# Single-residue swaps in a nanobody against a MOSC domain-containing protein

The target was a MOSC domain-containing protein from Chloroflexota.

Target sequence: MSNARVDSLHLHEQHGEPPRQVAEAAGTVGGGLIGDSHGNRPARAVLVVDRTTHDALGLTPGDLREQITVTGLSGVTTLAPGTEVRIGGLTLRVNGECEPCTHIGEMNGRADVEAFRTSLEHRRGALCTVVAVDGPVRVGDPVEVLVAA

Starting nanobody, numbered sequentially along the chain: AVQLQASGGGFVQPGGSLRLSCAASGFTFSDYTMGWFRQAPGKEREFVSYIWYIDDSTYYEDSVKGRFTISRDNSKNTVYLQMNSLRAEDTATYYCAAHRISKDGGDGSEILYWGQGTQVTVSS

A model of the two together, with the target as the first chain:
Amino acid sequence: MSNARVDSLHLHEQHGEPPRQVAEAAGTVGGGLIGDSHGNRPARAVLVVDRTTHDALGLTPGDLREQITVTGLSGVTTLAPGTEVRIGGLTLRVNGECEPCTHIGEMNGRADVEAFRTSLEHRRGALCTVVAVDGPVRVGDPVEVLVAA
Amino acid sequence: AVQLQASGGGFVQPGGSLRLSCAASGFTFSDYTMGWFRQAPGKEREFVSYIWYIDDSTYYEDSVKGRFTISRDNSKNTVYLQMNSLRAEDTATYYCAAHRISKDGGDGSEILYWGQGTQVTVSS
């Protein structure tokens, strides 16, 4: 049984502004979280990152511009495309892993942005689309990788 | 150049049917997830349907489930939307879209193309 849980949720409401941490969010099928600016980019509507990435690199949840930070799913970034993940009341389909670039290091004030980019390989997060909604997602909600039938 | 040309819209009575087509060029069609969105005047664009490029899995907004069917024909570079049991609230401009994750881009790059819309009007 997986003990994976939602650790934190962040909405990116305005371009160039810090994300806002929230306790719950609603989802939109074919998109992402309501109130988040990434929802009109279906293939990258929700970025999911496991907390082990933050812990390993001295980051705070939200620093990688993810909408959903989880615990207990350290392999999330490399889930195969097409994998579905239930996160609270949302079902997400993984489209692929997020490839890191140096811009995220600039946003985090890193002196060596290339070293930071390299440190994120295969742990930068999974890019997802919401494909079903049965209710909101809340901090503390269960996270479950669904096995294809 | 990339083009997505939607067609098949028109005027129809409630309960009627329409079939939309979107012909694509300028990219490798079979590598892209295809979808339909719609926008009524004064409203935000909303998701209607997707068909996943890997296994042709289909997804629908709740209000159209059971009435609309998305399909694709990779040999014709075309995605379709069969719309049955049409209702007045289905009146909108319908847009096709193509998207995928770019492997060469950083920071979650997406390639996203939008088509020109086709008008669907459902009126008695």

All structures and binding effects described here were predicted computationally, not measured in a laboratory.

## Round 1: H99M

The swap H99M, in the binder's CDR3, was expected to help, and it became the running best. The histidine had rested against target A43, whereas the methionine lay against neighbouring P42 in the same loop. A flexible, nonpolar side chain may suit the proline ring, offering contact without polar atoms that need partners.

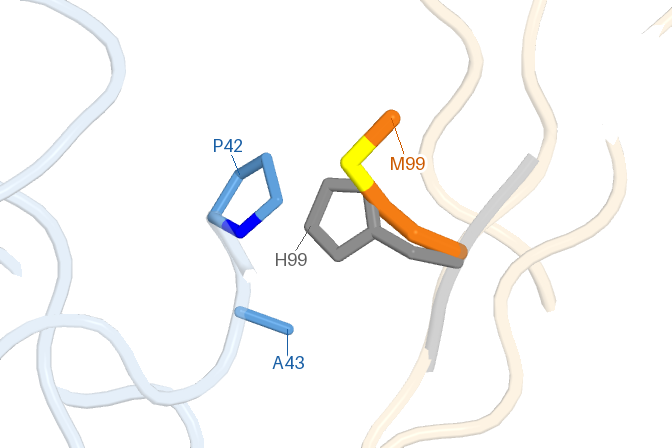
H99M beside target P42 and A43, with the old side chain in gray, the new one in orange and target residues in blue. Throughout, dashed lines are the polar contacts of just the one model drawn; the text follows the consensus of the predictions, so the two can differ.

## Round 2: D107V

In CDR3, D107V was expected to hurt severely and was discarded. The aspartate had formed a salt bridge with target R124 and touched target C101, while its backbone hydrogen-bonded to that of target E99. With valine, the binder could not be placed reliably. Losing the charge pair was a likely cause, and the branched side chain may also have strained the loop.

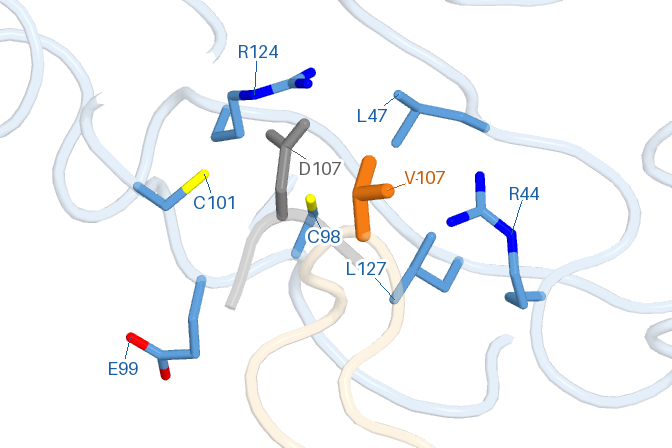
D107V overlaid on the earlier pose, with target residues including E99, C101 and R124.

## Round 3: D55E

The CDR2 swap D55E was expected to hurt greatly, so aspartate stayed. Binder D55 had made a salt bridge with R93, on a target strand. Glutamate preserved the charge, yet no dependable binding arrangement emerged. Charge alone therefore seemed insufficient, perhaps because the extra methylene misplaced the carboxylate.

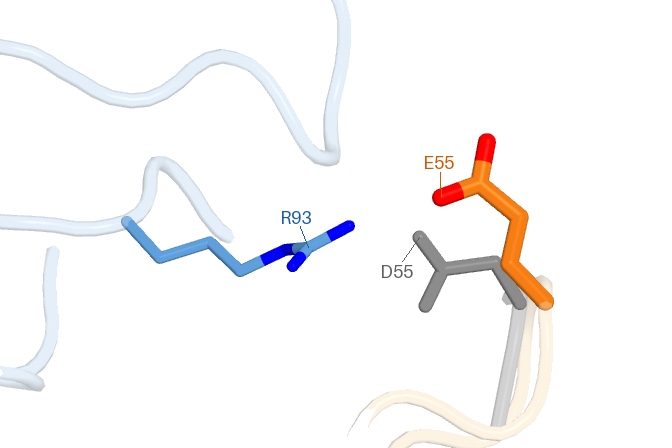
D55E superimposed on the earlier pose, beside target R93.

## Round 4: I101R

I101R, in CDR3, was expected to hurt badly and was dropped. The isoleucine had nestled among target A43, N95, G96 and L127, and the arginine variant's position on the target was uncertain. A long, charged side chain probably fitted poorly into this uncharged, partly hydrophobic patch.

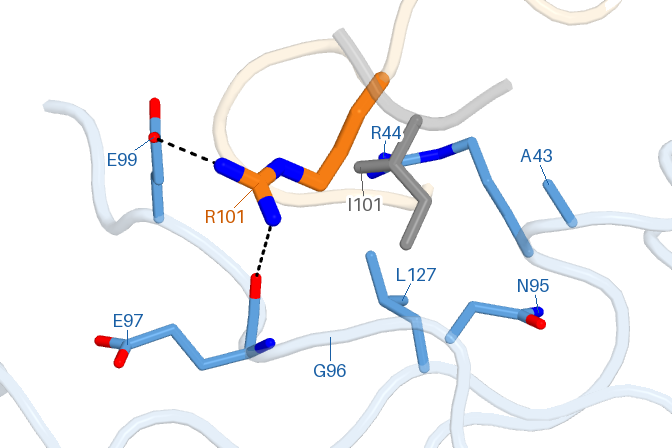
I101R among target residues including A43, R44, N95 and L127.

## Round 5: G106I

The CDR3 swap G106I was expected to hurt by a wide margin, leaving the running best unchanged. The glycine had only grazed target E99 and C101, and the variant found no convincing placement. Such light contacts did not explain the loss. The loop may have needed glycine's small size or backbone freedom next to binder D107.

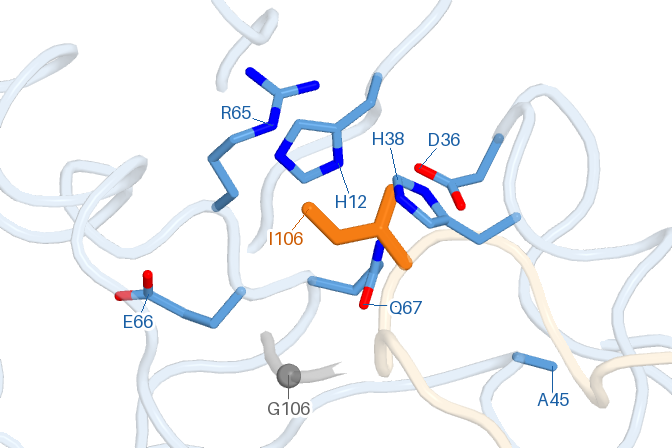
G106I overlaid on the earlier pose, with target residues including H38, A45 and R65.

## Round 6: W52F

W52F, in CDR2, was expected to help and joined H99M in the running best. Tryptophan had lain against target strand residues R93 and N95, while phenylalanine touched only R93. The contacts alone did not account for the gain. Possibly the smaller ring fitted more easily while keeping an aromatic surface against the arginine.

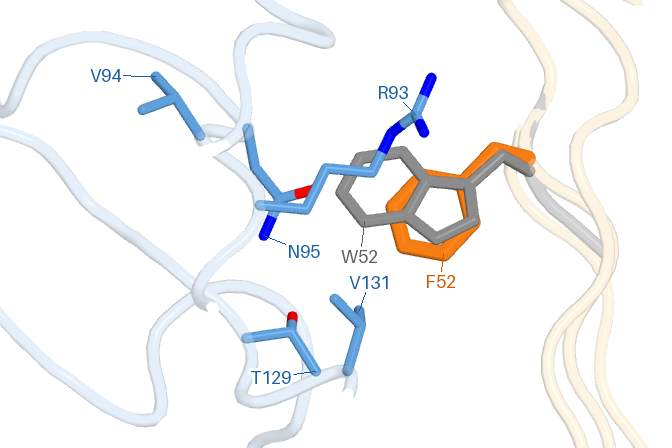
W52F with target residues including R93, N95 and V131.

## Round 7: K103T

The swap K103T in CDR3 was expected to hurt sharply and was not kept. The lysine had made only glancing contact with target E99, yet the threonine variant gave no trustworthy complex. That contact offered little explanation, although a loss of longer-range charge attraction or a change in loop shape was possible.

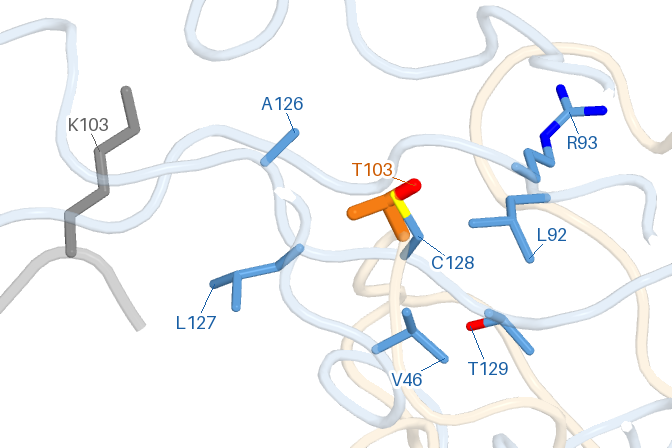
K103T superimposed on the earlier pose, with target residues including R93, L127 and T129.

## Round 8: Y59E

In CDR2, Y59E was expected to hurt severely and was rejected. The tyrosine had hydrogen-bonded to target E84 and R93 and leaned on R93 and V131. With glutamate, the binder shifted, and the new side chain met target R41 and formed a salt bridge with target R44.

Meanwhile, binder D107 lost its backbone hydrogen bond to target E99 and its contact with target C101, and binder G108 lost its backbone hydrogen bond to target R44. One new charge pair apparently could not make up for the disrupted interface.

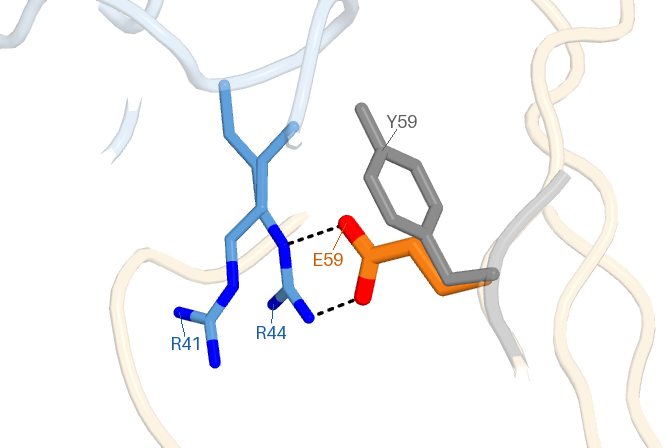
Y59E near target R41 and R44, with the old binder overlaid on the new pose.

## Round 9: G108E

G108E, in CDR3, was expected to hurt, and glycine was retained. The glycine backbone had hydrogen-bonded to target R44, whereas glutamate formed a salt bridge with target R41. Binder D107 picked up a backbone hydrogen bond to target R44 but lost its backbone pairing with target E99 and its contact with target C101. The added side chain seemed to draw the loop into a less favorable arrangement.

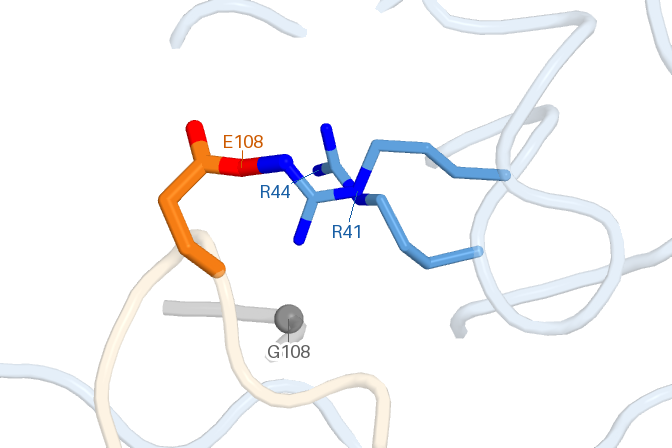
G108E near target R41 and R44, with the old binder superimposed on the new pose.

## Round 10: E110M

The CDR3 swap E110M was expected to hurt greatly and was set aside. Glutamate had lain against target R41, A43 and R44 and hydrogen-bonded to the A43 backbone. Methionine still touched target R41, P42 and A43 but lacked that bond. This arginine-bearing loop probably favored a negatively charged hydrogen-bond acceptor over nonpolar contact alone.

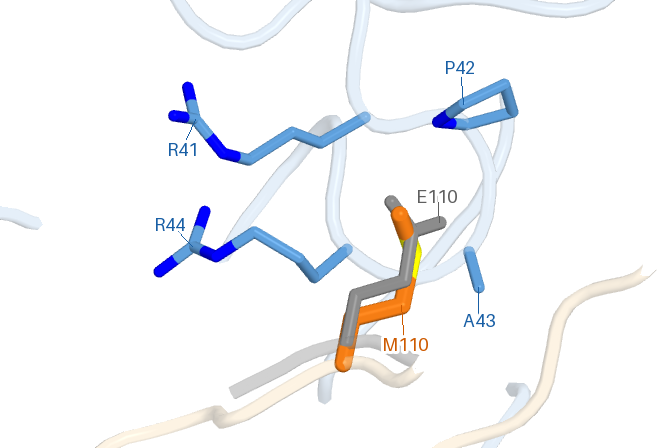
E110M beside target R41, P42, A43 and R44.

## Round 11: D55Q

D55Q, in CDR2, was expected to hurt and was not carried forward. The salt bridge to target R93 disappeared, and glutamine found no lasting partner on the target. Binder M99 gained contact with target A43, but binder D107 lost its backbone bond to target E99. Together with D55E, this suggested that position 55 needed both the charge and the short reach of aspartate.

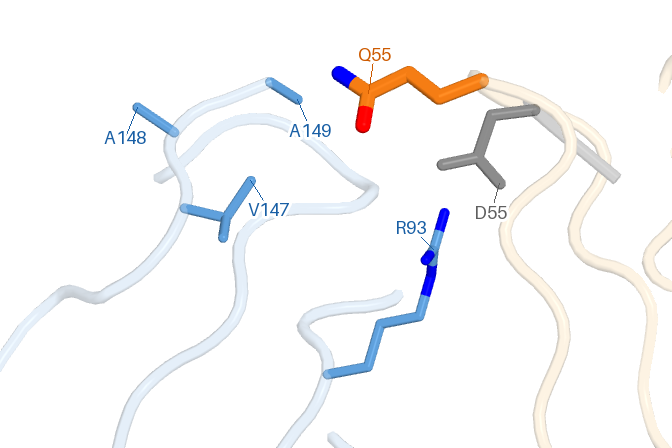
D55Q with target R93, V147, A148 and A149.

## Round 12: G108L

The swap G108L in CDR3 was expected to hurt, so the running best stood. Leucine made no consistent target contact, and the glycine's backbone bond to target R44 was gone. Binder S109 gained a hydrogen bond to that arginine, but binder D107 lost its links to target E99, C101 and R124. Since both a charged and a nonpolar replacement disturbed D107, the loop probably relied on glycine's compactness or flexibility.

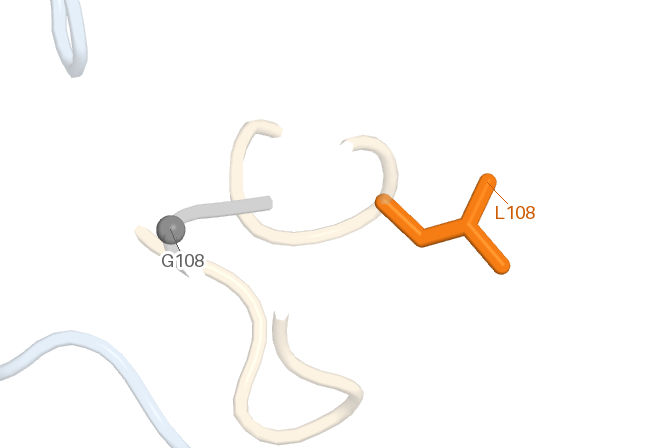
G108L with the old binder overlaid on the new pose and no target residue near enough to draw.

## Round 13: I54L

In CDR2, I54L was expected to make little difference, and isoleucine stayed. Both side chains rested against target P81, and binder M99 gained contact with target A43 without evident benefit. The proline appeared to accept either branching pattern in a nonpolar side chain of this size.

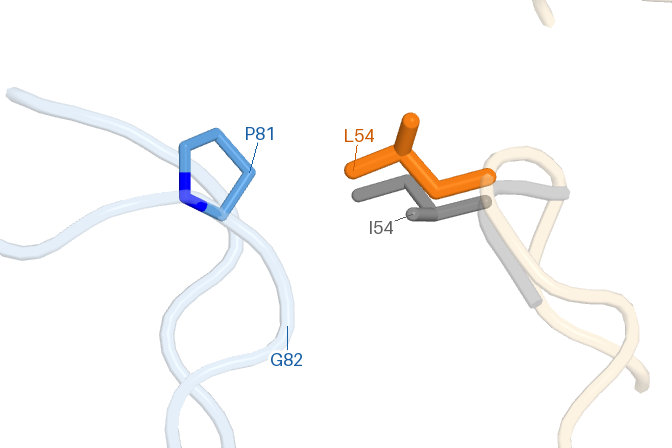
I54L beside target P81 and G82.

## Round 14: Y59I

The CDR2 swap Y59I was expected to help, and it entered the running best alongside H99M and W52F. Isoleucine gave up the tyrosine's hydrogen bonds to target E84 and R93 and touched only target V131, which binder F52 now also reached. Hydrophobic packing around this valine seemed to matter more than those bonds, a reading consistent with the poor result for glutamate at the same position.

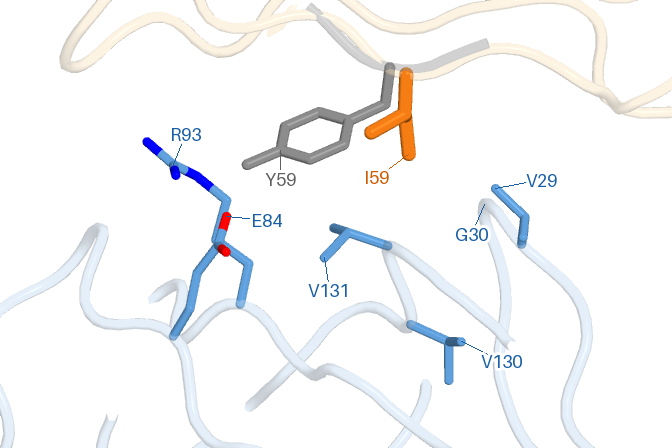
Y59I with target residues including E84, R93 and V131.

## Round 15: G105H

G105H, in CDR3, was expected neither to help nor to hurt appreciably and was not adopted. Neither glycine nor histidine kept up any contact with the target. Unlike binder positions 106 and 108, this site apparently had room for a larger side chain.

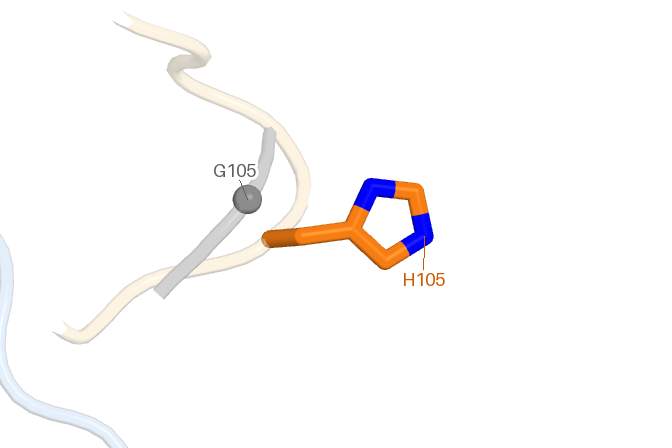
G105H, with no target residue close enough to be shown.

## The final design

The best design overall carried H99M, W52F and Y59I. Together these swaps were expected to help greatly relative to the starting nanobody, and the interface was modelled with confidence.

Final sequence: AVQLQASGGGFVQPGGSLRLSCAASGFTFSDYTMGWFRQAPGKEREFVSYIFYIDDSTIYEDSVKGRFTISRDNSKNTVYLQMNSLRAEDTATYYCAAMRISKDGGDGSEILYWGQGTQVTVSS

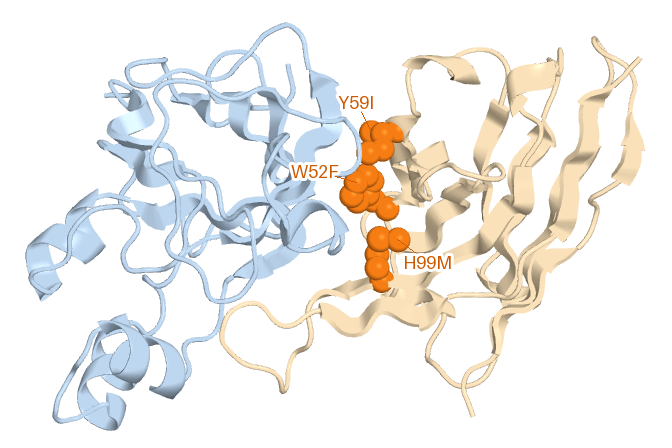
The whole final complex, with the target in pale blue, the binder in pale orange and the side chains from H99M, W52F and Y59I as orange spheres.

## What the target wants from a binder

In CDR2, the predictions favored moderately sized nonpolar side chains: phenylalanine at 52 against target R93 and V131, isoleucine at 59 against V131, and isoleucine or leucine at 54 against target P81. Beside them, they favored aspartate at 55, paired with target R93, over either glutamate or glutamine. Binder F47 and Y50 also met the target around G30 but were never varied.

In CDR3, the predictions favored methionine at 99 against target P42 and isoleucine at 101 against the patch around target A43 and L127. Acidic side chains were preferred at 107, paired with target R124, and at 110, bonded to the backbone of target A43. Glycine was preferred at binder positions 106 and 108, as was lysine over threonine at 103.

The predictions argued against arginine at binder position 101, glutamate at 59, nonpolar replacements for the CDR3 acids and added bulk on either side of D107. New salt bridges did not pay off when they came at the cost of the existing CDR3 backbone hydrogen bonds.